Nanobody design against a Chitinophaga SMI1/KNR4 family protein

The nanobody covered a surface of this SMI1/KNR4 (SUKH-1) protein where helical residues, strands and loops present a mix of aromatic and charged side chains. All structures and outcomes here come from computation, with no affinity measured.

Target sequence: MNDLLKKLVSGLDQNPPLTEEQFHTILRDIPVNFPSDYLAYMKEFNGGEGVIGENGRYVRFWPFQELLEANEDYAVDKFAPGLFFIGSDGGDTAIGLKKEEGFFIEVPFIGMSDEEAVERGGTFTDLLIFLSR

Starting nanobody: EVQLVESGGGLVQAGGSLRLFCAASGFLPNVIMDAWLRQAPGKRREWVALIQLDGRTAYADSVKDRFTISRDNAKNTVSLQMNSLKPEDTAIYFCARITSDPKPLWGQGTQVTVSS

Backbone model:
Amino acid sequence: MNDLLKKLVSGLDQNPPLTEEQFHTILRDIPVNFPSDYLAYMKEFNGGEGVIGENGRYVRFWPFQELLEANEDYAVDKFAPGLFFIGSDGGDTAIGLKKEEGFFIEVPFIGMSDEEAVERGGTFTDLLIFLSR
Amino acid sequence: EVQLVESGGGLVQAGGSLRLFCAASGFLPNVIMDAWLRQAPGKRREWVALIQLDGRTAYADSVKDRFTISRDNAKNTVSLQMNSLKPEDTAIYFCARITSDPKPLWGQGTQVTVSS
Repeated sequence: MNDLLKKLVSGLDQNPPLTEEQFHTILRDIPVNFPSDYLAYMKEFNGGEGVIGENGRYVRFWPFQELLEANEDYAVDKFAPGLFFIGSDGGDTAIGLKKEEGFFIEVPFIGMSDEEAVERGGTFTDLLIFLSR
Repeated sequence: EVQLVESGGGLVQAGGSLRLFCAASGFLPNVIMDAWLRQAPGKRREWVALIQLDGRTAYADSVKDRFTISRDNAKNTVSLQMNSLKPEDTAIYFCARITSDPKPLWGQGTQVTVSS
């Protein structure tokens, strides 16, 4: 996990990490080409909640073991089939990825669709830099 | 404090209809959608129908074209019209209110029993 990424997430409350076996079992079932720096973050901290950087935006990155159920609860495959959600801003905006490209996006929860997604970066670090401003 | 209360469950013969109601009391910020879920004996809880605040709906394949979810915003209620009921629709039906936090708020449930 790179030093800038560590600094950007240093203010988040982290979750208990999964075992290597649990992580790989869950990863096998998720239909997303995840960027490697996101996977490294999730292996170490398993998501988190708080402000990105010193003066950035509030986020909730959901624990890895909760991702599949959360996407089922929001019916993402029905409303935005090209997207996979990984968290939110704690309000009206979902944070996720395009399934095939692994490119990070924001999309409104209400009125979600593939077309409403706005790209935020090709790496998790790029997403975090955007959220830190 | 938000409470969800289901009503309208009961015993019905196969081919019959029921209408379930879910009344919400109190205010919950960041509501995204309302849902009906069900749990049959020995099975995991499964979603049945969803309605977003913008009015878009989604249905499980097993109930599509037979069930209709709707919301009355003035009364703060959600309903599920269930037509052409089958014995496999027998379950406890729960309404849920879903927010940007992925942990849904649940009601207590209402029993629906469909006899052949």

Numbering runs sequentially along each chain, without an antibody scheme. In the starting model, binder M33, I98 and P102 rested against target Y74, CDR2 covered target F79 and I110, and binder D101 formed a salt bridge with target R60. Each trial began from the best design so far.

Trial 1. N30Q in CDR1 with T99I in CDR3 ranked worse than the start. Q30, like N30, only grazed the target loop around G91, and position 99 kept its backbone hydrogen bond to target Y74. These contacts did not explain the decline.

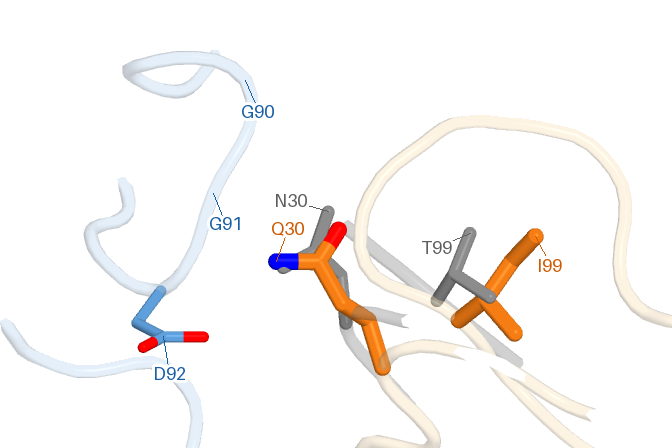
N30Q and T99I near target G90, G91 and D92, with old side chains gray, new ones orange and target residues blue. Each close-up shows one of several predicted models, with close polar atoms joined by dashes; the text follows the consensus of the predictions, so the two can differ.

Trial 2. I32V and M33Q in CDR1, with Q52L and R56N in CDR2, came out far behind in the prediction. The original residues had touched target F109, Y74, F79 and the G111–M112 loop. The variant could not be placed reliably, and no single replacement could be blamed.

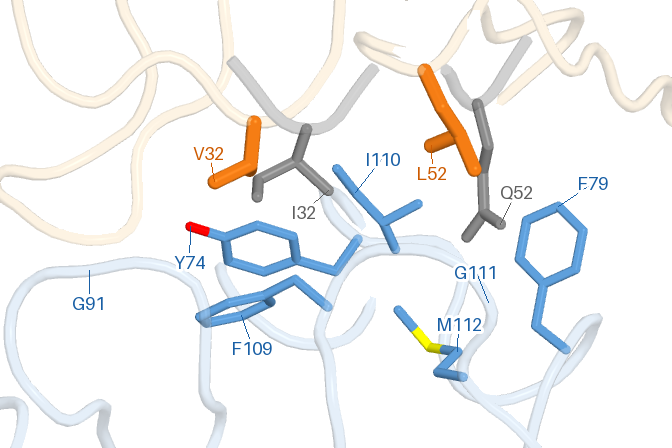
I32V and Q52L with target Y74, F79, F109 and nearby residues.

Trial 3. M33V with R56Q underperformed badly in silico. Binder M33 had leaned on target Y74, while R56 had lain against target F79 and hydrogen-bonded to the M112 backbone. Without a dependable model of the complex, the shorter side chains' contacts were unknown.

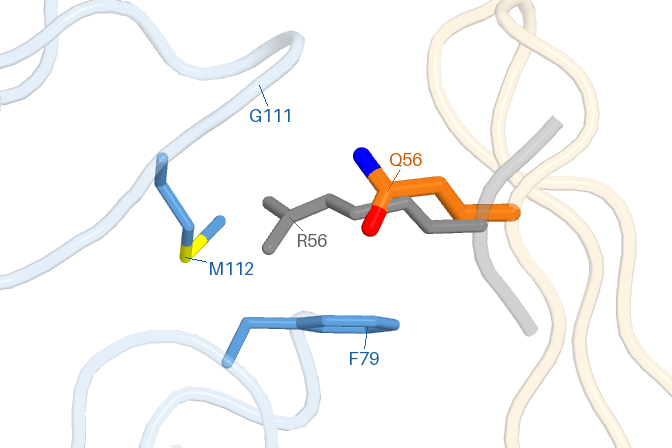
R56Q with target F79, G111 and M112.

Trial 4. D101G in CDR3 was predicted to diminish binding. Glycine removed the carboxylate paired with target R60, and the binder's placement became uncertain. This loop may need an acidic partner for that arginine.

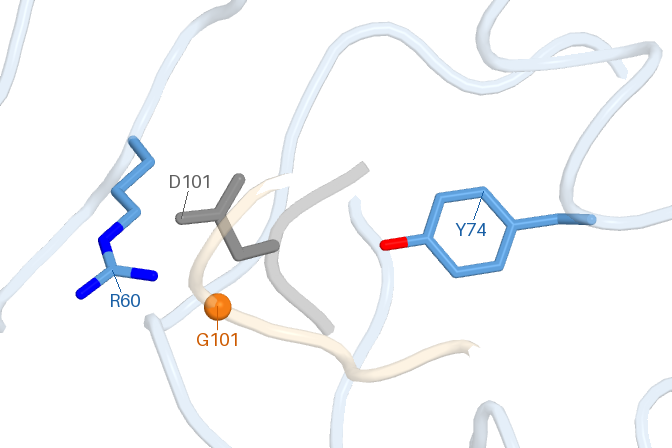
D101G with target R60 and Y74.

Trial 5. I98K and S100K ranked far worse. Binder I98 had touched target Y74, and S100 had fitted against target G91 and F109. No reliable arrangement emerged, but long, positive side chains were plausibly unwelcome in a loop facing target R60.

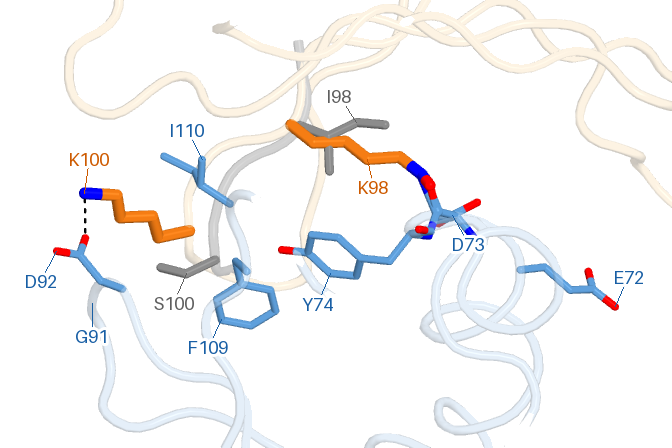
S100K and I98K with target residues including Y74, G91 and F109.

Trial 6. L50I and D54N in CDR2, with I98F and S100D in CDR3, outperformed the start in silico and were carried forward. Where serine had hydrogen-bonded to the target G91 backbone, D100 formed a salt bridge with target R60, a hydrogen bond to S88 and a backbone hydrogen bond to W62. The larger F98 reached target D73 as well as Y74. I50 settled against target A75 and F79, where leucine had made little contact. N54 stayed on target I110 but lost the hydrogen bond to G111. Charge pairing and fuller hydrophobic packing probably helped, though no replacement was tested alone.

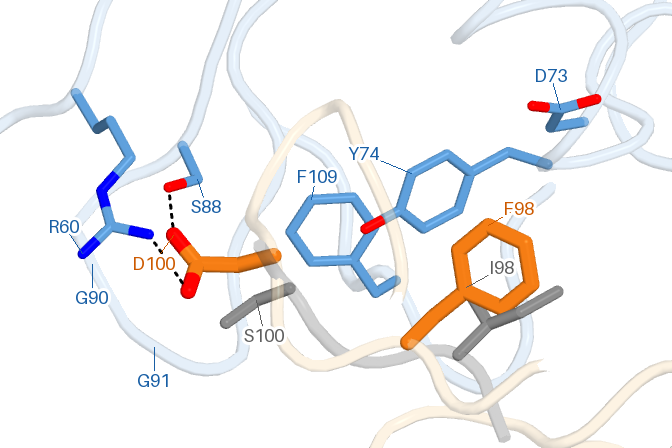
S100D and I98F with target residues including R60, D73, Y74 and S88.

Trial 7. M33Q alone came out far ahead of the trial 6 design in the prediction and was kept. Methionine had simply rested on target Y74, whereas glutamine hydrogen-bonded to its backbone, suggesting that the amide satisfied a polar group there. Binder Q52 also gained contact with target I110, and W106 with target D73. The same replacement had been part of trial 2, so a losing combination need not condemn each member.

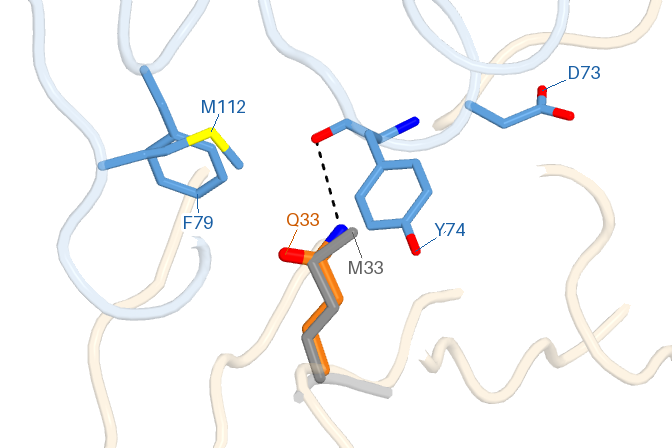
M33Q with target D73, Y74, F79 and M112.

Trial 8. F98K with D101M ranked worse than the best design so far. K98 still touched target D73 and Y74, while M101 lay against target R60 and lacked the earlier backbone bond to Y74. Binder Q33 switched its hydrogen bond to the target D73 backbone, and framework R45 lost its salt bridges to target E69 and D73. The cost may have been spread across the interface.

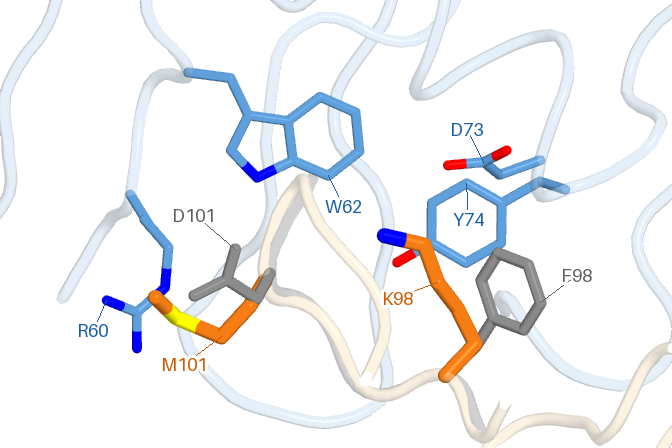
D101M and F98K with target R60, W62, D73 and Y74.

Trial 9. N30G and I32V were predicted to boost binding, and both were retained. N30 had only brushed target G90, and glycine made no lasting contact. I32 had rested on target F109, whereas V32 also met D92 and I110. A smaller side chain beside a flexible glycine may have let CDR1 sit closer, though their contributions were not separated.

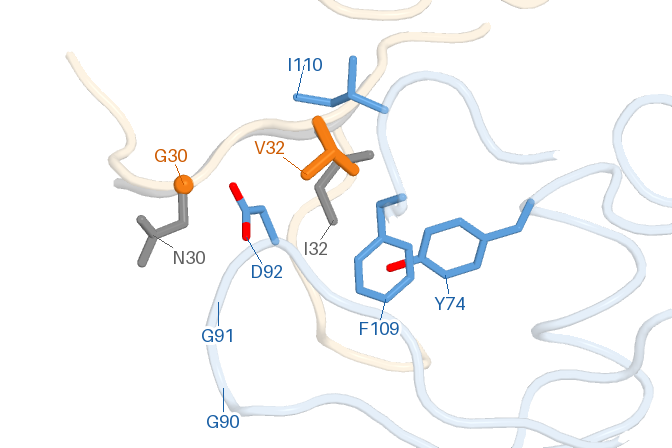
I32V and N30G with target residues including D92, F109 and I110.

Trial 10. F98I with D101N fell far behind the trial 9 design in the prediction. I98 touched target Y74 but no longer D73, and N101 only skimmed Y74, losing the backbone bond. Binder Q33 again shifted its bond to target D73, while P102 and K103 lost their packing against target E66. Together, the replacements appeared to unseat part of CDR3.

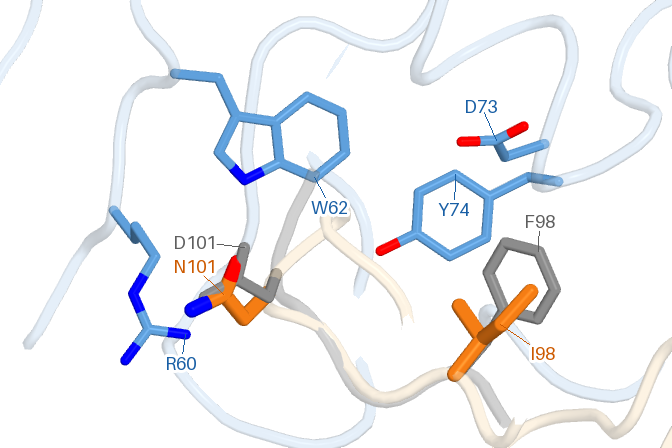
F98I and D101N with target R60, W62, D73 and Y74.

Trial 11. I50L, R56Q, D100S and D101G underperformed heavily in silico. L50 and G101 preserved their predecessors' contacts, but Q56 let go of target F79 and M112. S100 hydrogen-bonded to the target G91 backbone and could not replace the salt bridge to R60. Leaving that arginine without either aspartate was a likely cost, and binder Q33 and T99 also lost their bonds to target Y74.

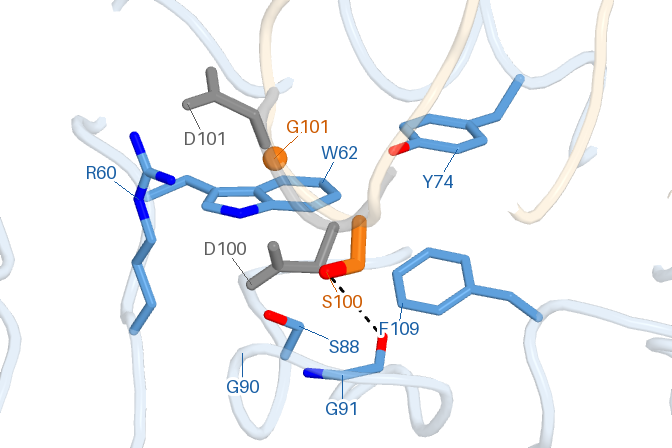
D100S and D101G with target residues including R60, Y74 and S88.

Trial 12. P102T alone ranked far worse. Threonine kept proline's contacts with target W62 and E66, adding a hydrogen bond to E66 and contact with A70. However, binder Q33 and T99 lost their hydrogen bonds to target Y74. Proline's rigid ring probably held CDR3 in a shape worth more than those local gains.

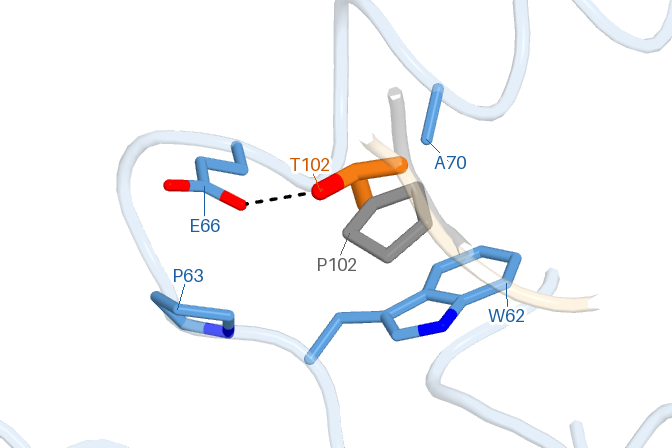
P102T with target W62, P63, E66 and A70.

Trial 13. V32I, F98I, D100S and D101P were predicted to diminish binding sharply. I32 traded target D92 for Y74, I98 lost target D73, and S100 gave up target R60, W62 and S88. P101 lost the backbone bond to target Y74 and touched R60 without offering a charge. Any of these changes could have contributed.

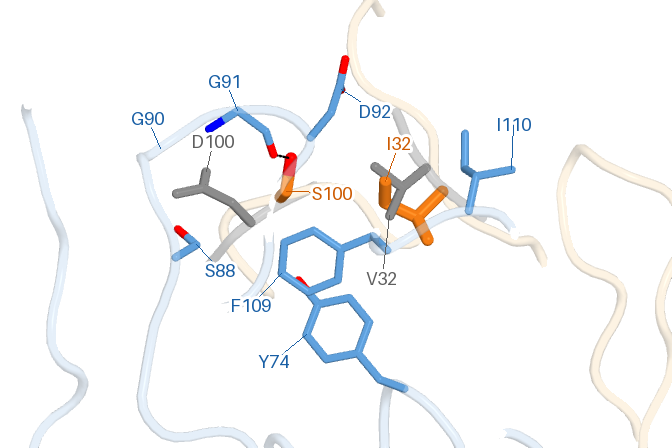
D100S and V32I with target residues including S88, D92 and F109.

Trial 14. R56V ranked about level with the best design so far and was not adopted. Valine lost arginine's contact with target F79 and its hydrogen bond to the M112 backbone, making no steady contact itself. Those interactions were apparently dispensable in this background.

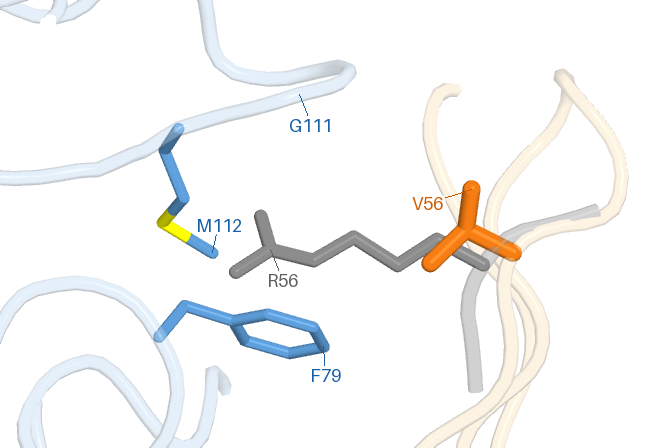
R56V with target F79, G111 and M112.

Trial 15. I50L, R56N, F98I and D100S came out far behind in the prediction. On the target side, F79 lost contact with position 50, M112 with position 56 and D73 with position 98. Binder S100 bonded to the backbone of target G90 and G91 instead of pairing with R60. Given trial 14, the CDR3 losses seemed likelier causes than the change at 56.

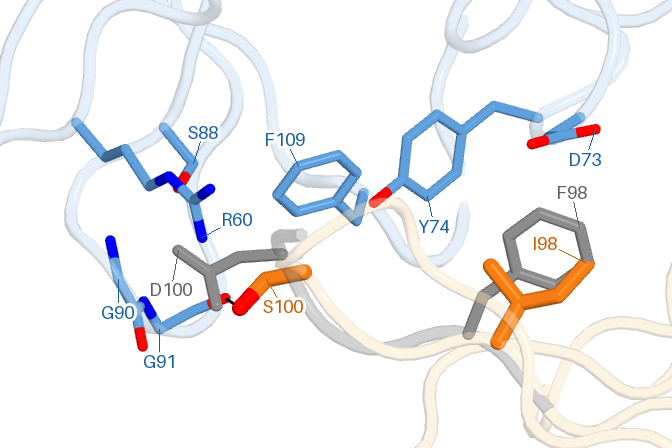
D100S and F98I with target residues including R60, D73, Y74 and S88.

The best design overall came from trial 9 and carried N30G, I32V, M33Q, L50I, D54N, I98F and S100D. It ranked far better than the start, with a confidently predicted interface.

Final nanobody: EVQLVESGGGLVQAGGSLRLFCAASGFLPGVVQDAWLRQAPGKRREWVAIIQLNGRTAYADSVKDRFTISRDNAKNTVSLQMNSLKPEDTAIYFCARFTDDPKPLWGQGTQVTVSS

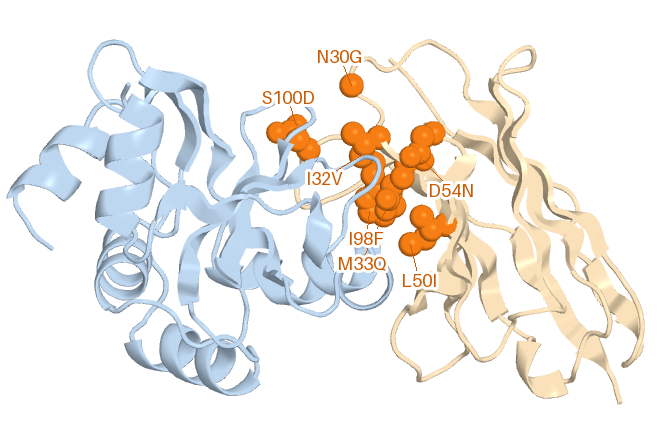
The final complex, with the target pale blue, the binder pale orange and side chains that differ from the start as orange spheres.

The predictions favored a binder organized around target Y74 and R60. The clearest evidence supported glutamine at 33, hydrogen-bonding to the target Y74 backbone, and proline at 102 against target W62 and E66. Combined replacements supported aspartate at 100 for target R60 and S88, and an aromatic ring at 98 across target D73 and Y74. They also favored valine at 32, alongside glycine at 30, for target F109 and I110, and isoleucine at 50 for target A75 and F79. Position 56 tolerated valine. The predictions disfavored variants that put lysine at 98 or 100 or removed the aspartate at 100 or 101, and added local contacts did not rescue designs that lost hydrogen bonds to target Y74.